# Designing a minibinder against a bacterial heavy metal transporter

The surface covered by the binder ran from a cysteine-bearing loop and the helix after it across to the end of another helix and its adjoining loop and strand. It belonged to a bacterial heavy metal transporter, of which this sequence may be a single domain. The 90-residue binder faced it with helices 3 and 4 and the loop between them.

Target: MSNEGPHTASYLVDGMTCNGCVRSVTAALNRALPDLGVNVSLADGTVTVSGRHTPEQVAAAVEDAGFDYTGPAAG

Starting binder: SPEDEKTLKEMFDILEKMKELAKKTPDGEGTPELLKYIEKLRSLAKKLSKELGEEMKEDIDDLEIVVRKEPKNKAIINIIANFMETILNQ

Predicted complex (target, then binder):
Amino acid sequence: MSNEGPHTASYLVDGMTCNGCVRSVTAALNRALPDLGVNVSLADGTVTVSGRHTPEQVAAAVEDAGFDYTGPAAG
Amino acid sequence: SPEDEKTLKEMFDILEKMKELAKKTPDGEGTPELLKYIEKLRSLAKKLSKELGEEMKEDIDDLEIVVRKEPKNKAIINIIANFMETILNQ
Repeated sequence: MSNEGPHTASYLVDGMTCNGCVRSVTAALNRALPDLGVNVSLADGTVTVSGRHTPEQVAAAVEDAGFDYTGPAAG
Repeated sequence: SPEDEKTLKEMFDILEKMKELAKKTPDGEGTPELLKYIEKLRSLAKKLSKELGEEMKEDIDDLEIVVRKEPKNKAIINIIANFMETILNQ
């Protein structure tokens, strides 16, 4: 029985209001999580990370960019 | 062009002043001064060649949205830094 989850997880981010905000969060995540896939969705208010990471790393990067990390997204 | 390079240098200098203001004022307190700097950036962007000016206008629009809506200076500082990087890559 496999208990492997996907290495992809999504997180909620408040305060992203424009493409400049998306670029800032993306840059912060790329600095914190080099070599991982990062996708930031303005419409959904989410960041999606592919690869091994911790939610704390995502939270720190989001807060460092100046936005609010509000927890894992559903799924 | 040499004219665009001079204008981009002036915009970069303004962005540096905006970043320093955001670093040393409490969140939300620098908004009137930051908006005055944004007005200067828009005036300078009009001096750029048409295609470059339109590209800079998009960055200026994003910066204005954040300054008017985002209370956290960290977000403003990071967006300014990205704008400065865009200028350096021209």

All structures and binding outcomes here came from computation, and none from experiment. Every edit was in the binder, and each mutant was built from and compared with the reference, meaning the best design up to that point.

## Helices 3 and 4 over the cysteine pair

I79N changed a helix 4 isoleucine that packed against the target's Gly20 and Cys21. Predicted affinity fell. The mutant could not be placed reliably on the target, but a polar amide was probably a poor substitute for hydrocarbon over this patch.

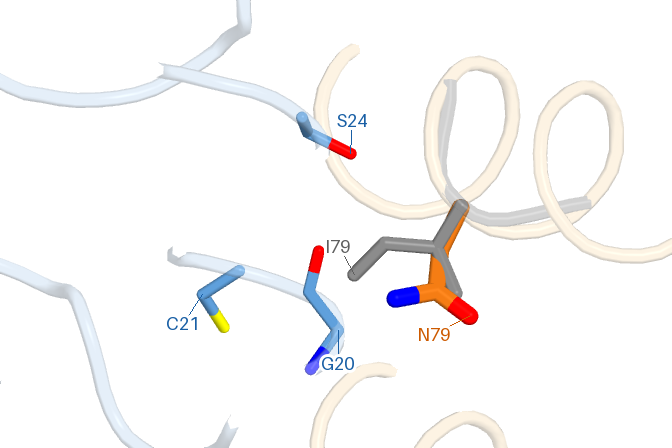
I79N overlaid on the reference pose near Gly20, Cys21 and Ser24, with the old side chain gray, the new one orange and target residues blue. These views use one predicted model apiece and draw its polar contacts as dashes; the text counts only contacts that most of the models share.

D62G removed a helix 3 side chain that lay against the target's Cys18 and Gly20, hydrogen bonded to the Gly20 backbone and formed a salt bridge with Arg23. Computed binding went down, and the pose was uncertain. Glycine can supply none of those side-chain interactions, and it also tends to destabilize helices.

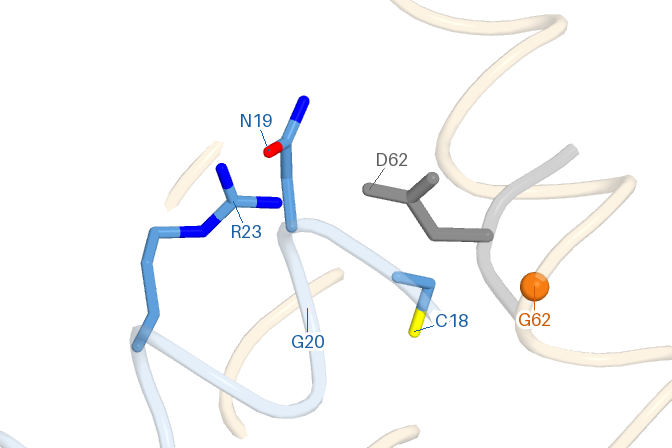
D62G beside the target's Cys18, Asn19, Gly20 and Arg23.

D62I+A75M+N78F+N82Y replaced the same aspartate along with helix 4 residues. Ala75 had rested on the target's Gly66 and Phe67, Asn78 had hydrogen bonded to the target backbone at Asp64 and Ala65, and Asn82 had bonded to the target's Ser24. The combination was predicted to weaken binding. No dependable complex emerged, and lost hydrogen bonds could not be separated from added bulk as the cause.

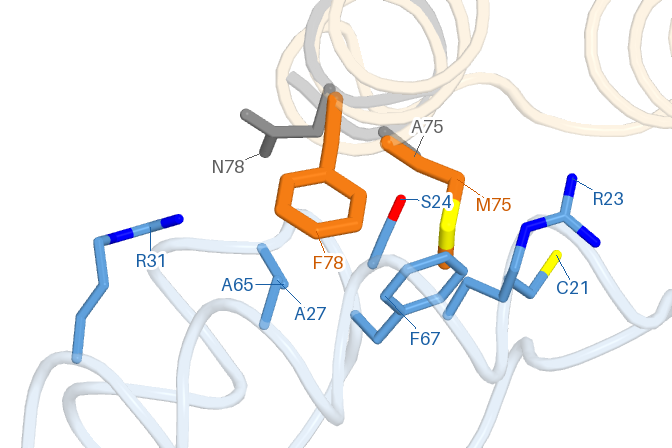
N78F and A75M overlaid on the reference pose, near target residues including Ser24, Ala65 and Phe67.

I65Y put an aromatic ring on helix 3, where isoleucine had touched the target's Cys18. It was expected to hurt binding. Tyrosine may have been too large to lie against the cysteine, though the pose was too doubtful to show that.

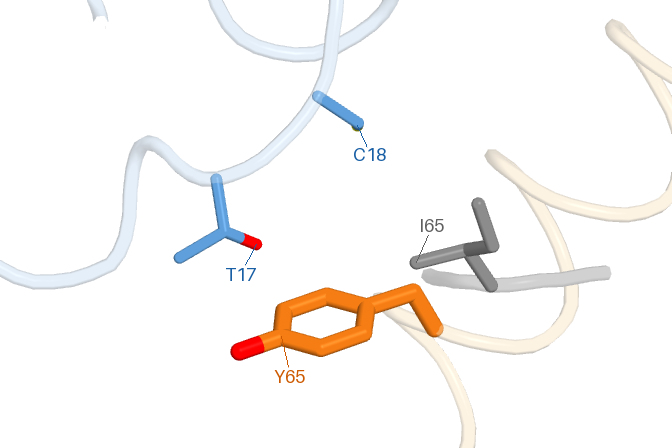
I65Y next to the target's Thr17 and Cys18.

D59L exchanged a helix 3 aspartate, salt-bridged to the target's Arg23, for leucine. Predicted affinity stayed about level, and the starting design remained the reference. The mutant's placement was unclear, but the result suggested that this salt bridge contributed little overall.

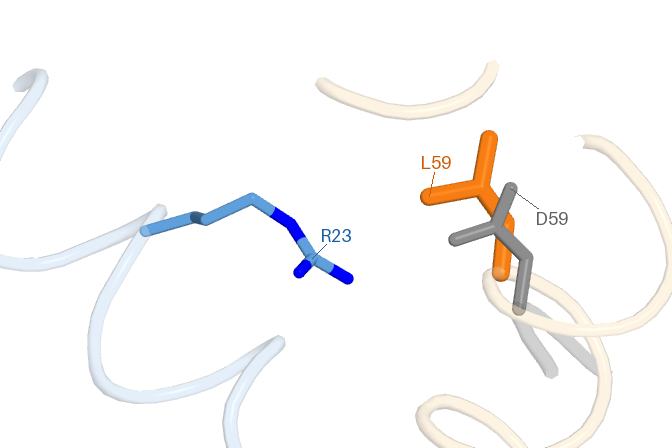
D59L with the target's Arg23.

With I79Q, a longer amide took the place of the isoleucine on the target's Gly20 and Cys21. This was predicted to impair binding, and it gave no trustworthy pose. Asparagine and glutamine both losing pointed to polarity, more than length, as the problem.

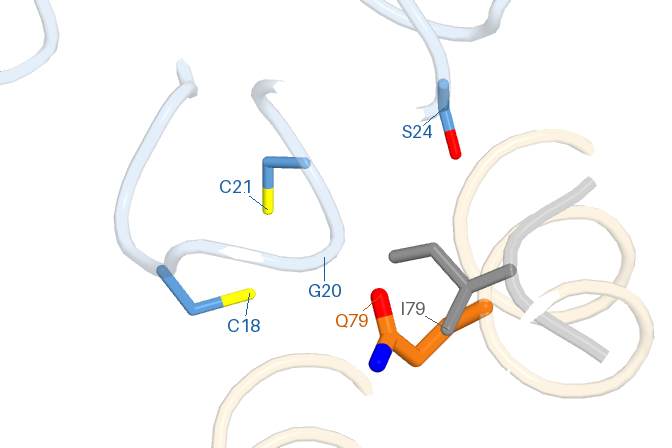
I79Q near the target's Cys18, Gly20, Cys21 and Ser24.

D59R reversed the charge of the aspartate paired with the target's Arg23. Computed binding went up, and the mutant became the reference. The binder's Arg59 packed against Arg23 despite their like charges. Arginines can stack, and the binder's acidic residues nearby may have softened the repulsion, but the contacts did not fully explain the gain.

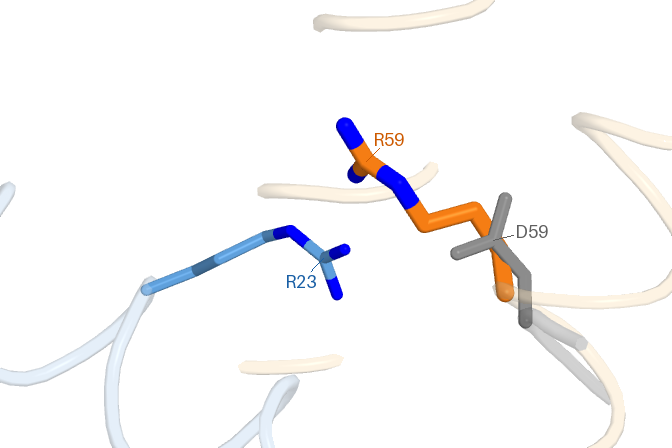
D59R alongside the target's Arg23.

## The connecting loop

K72F replaced the binder's loop lysine, which formed a salt bridge with the target's Asp68. Predicted affinity fell sharply. No convincing pose was found, and the likely cost was trading a charge partner for a bulky nonpolar ring beside a carboxylate.

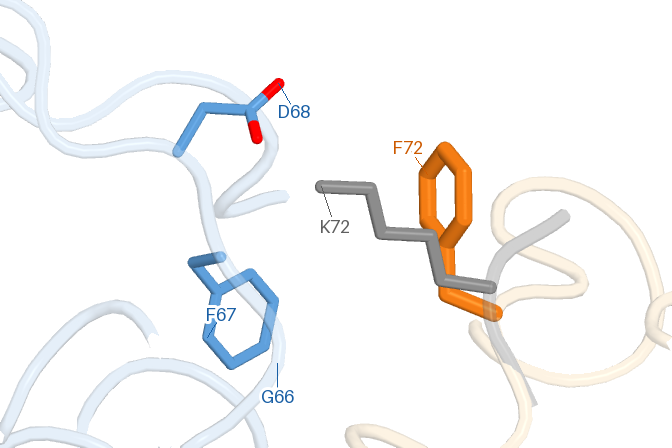
K72F by the target's Gly66, Phe67 and Asp68.

K72L tried a smaller hydrophobic residue in place of that lysine opposite the target's Asp68. It was expected to hurt binding, though less than phenylalanine, and its position on the target was unresolved. Both edits removed the positive charge, which was probably what this site needed.

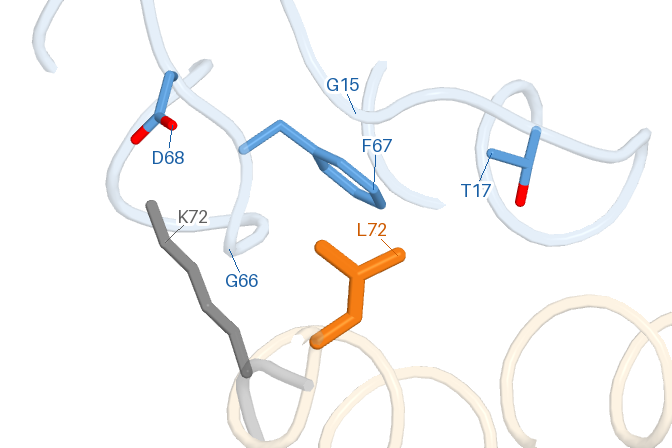
K72L near target residues including Gly66, Phe67 and Asp68.

P71M changed the neighboring loop proline, which had no consistent contact with the target. The edit was predicted to strengthen binding and was carried forward. Methionine reached the target's Gly15, Thr17, Cys21 and Phe67. Its long, flexible side chain apparently covered a largely nonpolar patch that proline had left unused.

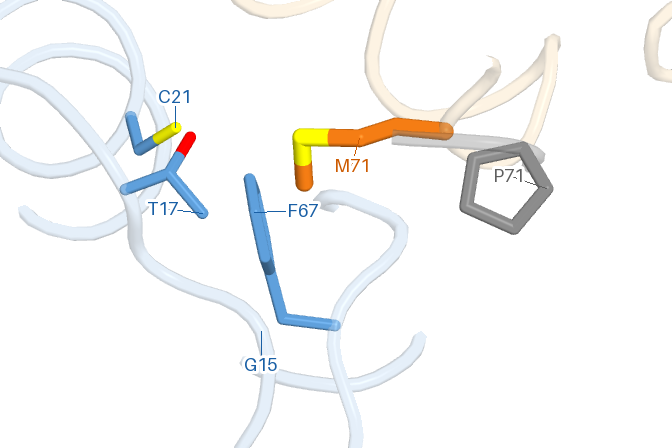
P71M among the target's Gly15, Thr17, Cys21 and Phe67.

## The face of helix 4 and its neighbors

V66N+K74N+N78M+N82Y spanned both interface helices. The binder's Val66 had only grazed the target's Thr17, Cys18 and Cys21, while Lys74 lay on the target's Asp64 and Gly66. Asn78 still bonded to the target backbone at Asp64 and Ala65, and Asn82 now just brushed the target's Arg23, Ser24 and Ala27. Computed binding dropped steeply, leaving no reliable pose. Losing the Asn78 hydrogen bonds was one plausible cause, but no edit could be singled out.

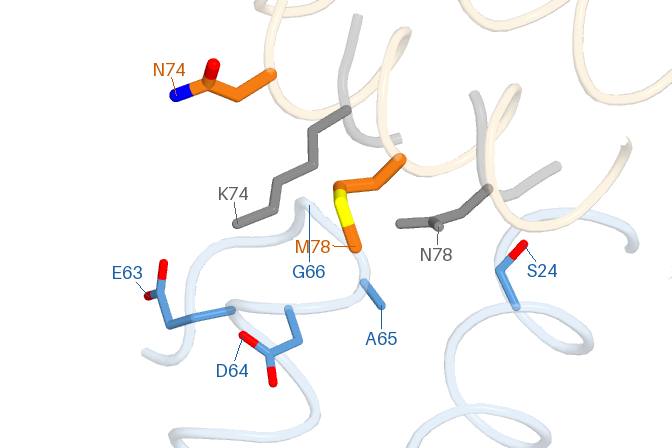
N78M and K74N beside the target's Ser24 and its stretch from Glu63 to Gly66.

N82V, on its own, replaced the asparagine that skimmed the target's Arg23, Ser24 and Ala27. Predicted affinity rose substantially, making this the new reference. Valine packed against Arg23. A compact nonpolar group probably suited the spot better than an amide with no steady hydrogen bond, although so modest a contact hardly accounted for the size of the gain.

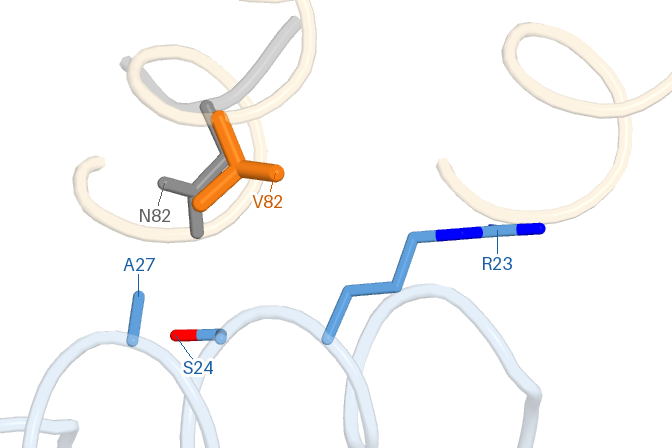
N82V facing the target's Arg23, Ser24 and Ala27.

E3A+V66M+K72R+I79V combined an edit in helix 1, where Glu3 had no steady target contact, with changes at the interface. The binder's Val66 had been at the edge of the target's cysteines, Lys72 paired with the target's Asp68, and Ile79 covered the target's Gly20 and Cys21. The set was predicted to improve binding, and all of it was kept.

Met66 now packed on the target's Cys18 and Cys21, while the smaller Val79 retained Gly20. Arg72 preserved the salt bridge and added a hydrogen bond to the target's Gly66 backbone. Elsewhere, the binder's Asp62 met the target's Asn19, Met71 lay on Thr17, and Lys74 bonded to the Glu63 backbone. Ala3 made no lasting contact. Fuller coverage of the cysteines and the extra hydrogen bonds were plausible reasons, but the credit belonged to the set as a whole.

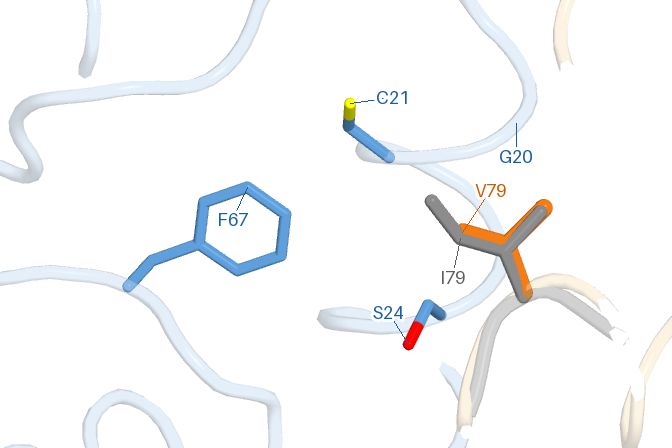
I79V near the target's Gly20, Cys21, Ser24 and Phe67.

## Across the helices and around their edges

D61N neutralized a helix 3 aspartate that did not steadily touch the target. Computed binding was essentially unchanged, so the edit was not adopted. Asparagine also stayed out of contact, consistent with a position outside the interface.

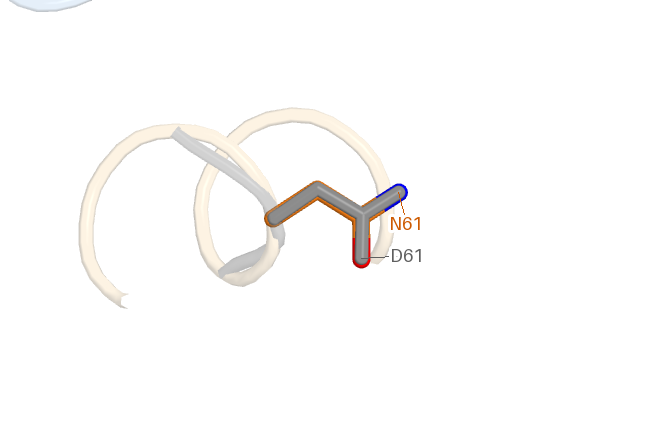
D61N, with no target residue close enough to be drawn.

M66I+K69T+R72M+K74L ran through the loop and its flanks. The binder's Met66 had covered the target's cysteines, and Lys69 had leaned on the target's Thr17. Arg72 had engaged the target's Gly66 and Asp68, and Lys74 its Glu63, Asp64 and Gly66. The mutant was predicted to weaken binding severely and could not be positioned with confidence. Stripping positive charge from beside an acidic stretch fitted the earlier results at position 72, though the other changes may also have mattered.

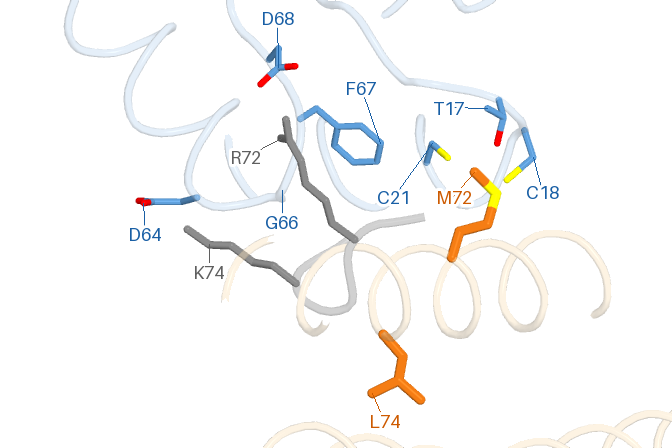
K74L and R72M overlaid on the reference pose, near target residues including Asp64, Gly66, Phe67 and Asp68.

V82R put a long, charged side chain where valine, in this reference, packed on the target's Ser24. Predicted affinity fell. Arginine touched Ser24 and Ala27 but came close to the target's Arg31, and repulsion may have outweighed the added packing. The like-charge pairing tolerated at position 59 was evidently no general rule.

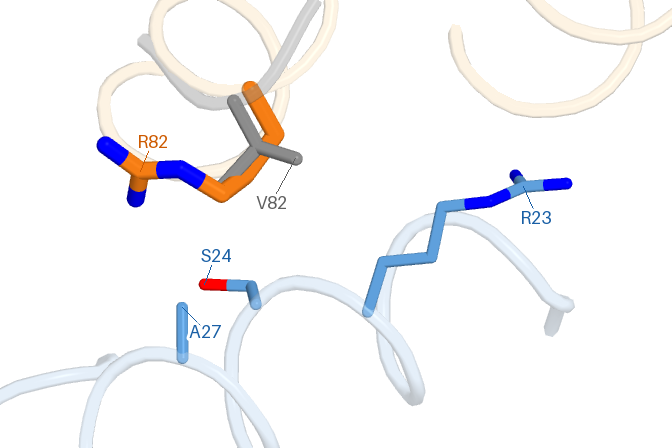
V82R against the target's Arg23, Ser24 and Ala27.

E58R+R59A+K69L+V79E altered the binder's Glu58 and Arg59, respectively salt-bridged to and packed on the target's Arg23. It also replaced Lys69 on the target's Thr17 and Val79 on its Gly20. Computed binding went far down, with no credible pose. A carboxylate at position 79 would fit the poor showing of amides there, but the charge reversal at position 58 was also a suspect.

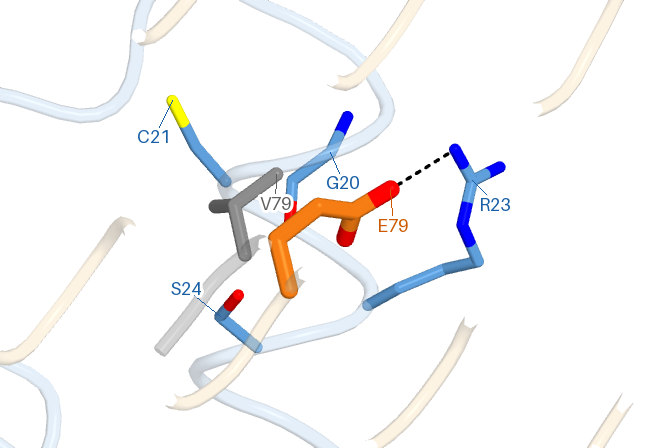
V79E near the target's Gly20, Cys21, Arg23 and Ser24.

T86A trimmed a threonine near the end of helix 4 that had no regular target contact. It was expected neither to help nor to hurt appreciably, and the reference stood. Alanine made no steady contact either, suggesting that this position lay beyond the binding surface.

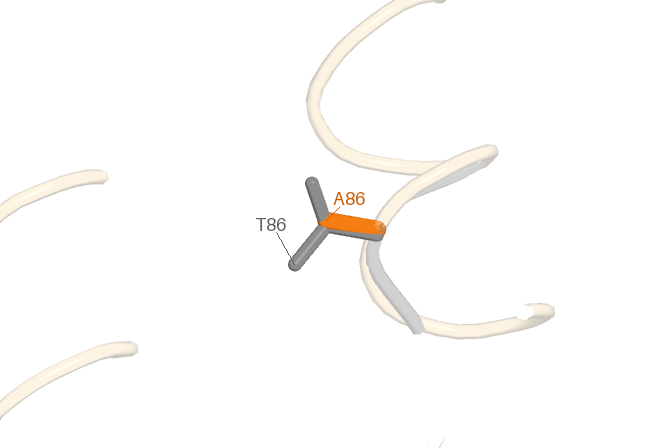
T86A, with no target residue near enough to be drawn.

A75Y enlarged the helix 4 alanine that sat against the target's Gly66 and Phe67. It was predicted to impair binding heavily. The pose was indeterminate, but a site where a methyl group already reached the target probably had no room for a tyrosine ring.

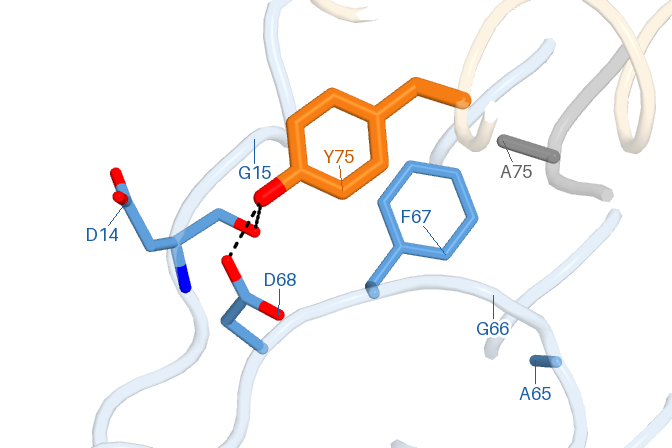
A75Y beside target residues including Ala65, Gly66 and Phe67.

## What this target wants from a binder

The best design carried E3A+D59R+V66M+P71M+K72R+I79V+N82V. Its predicted affinity was far above that of the starting binder, and its interface was modelled with confidence.

Final binder: SPADEKTLKEMFDILEKMKELAKKTPDGEGTPELLKYIEKLRSLAKKLSKELGEEMKERIDDLEIMVRKEMRNKAIINVIAVFMETILNQ

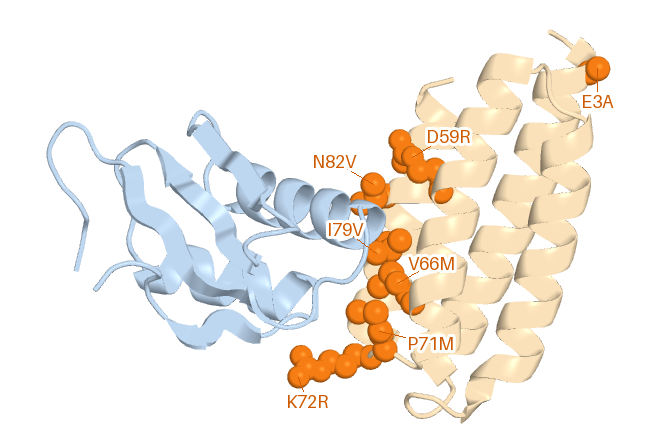
The whole final complex, with the target pale blue, the binder pale orange and side chains that differ from the start as orange spheres.

The predictions favored a nonpolar center fitted closely to the target. Flexible methionine at binder position 71 covered the target's Thr17 and Phe67, while methionine at 66, tested only in combination, covered its cysteines. Short side chains suited helix 4: alanine at 75, valine or isoleucine at 79, and valine at 82.

Around that center, they favored specific polar partners. The binder's Asp62 met the target's Gly20 backbone and Arg23, and lysine or arginine at 72 paired with the target's Asp68. Arginine did best among the residues tried at 59, for reasons that remained unclear. The binder's Glu58, Lys69, Lys74 and Asn78 also held contacts, though none was edited alone. The edits at 61 and 86 made little difference.

The modelled results argued against polar side chains at 79, tyrosine at 65 or 75, arginine at 82, and giving up either the aspartate at 62 or the positive charge at 72.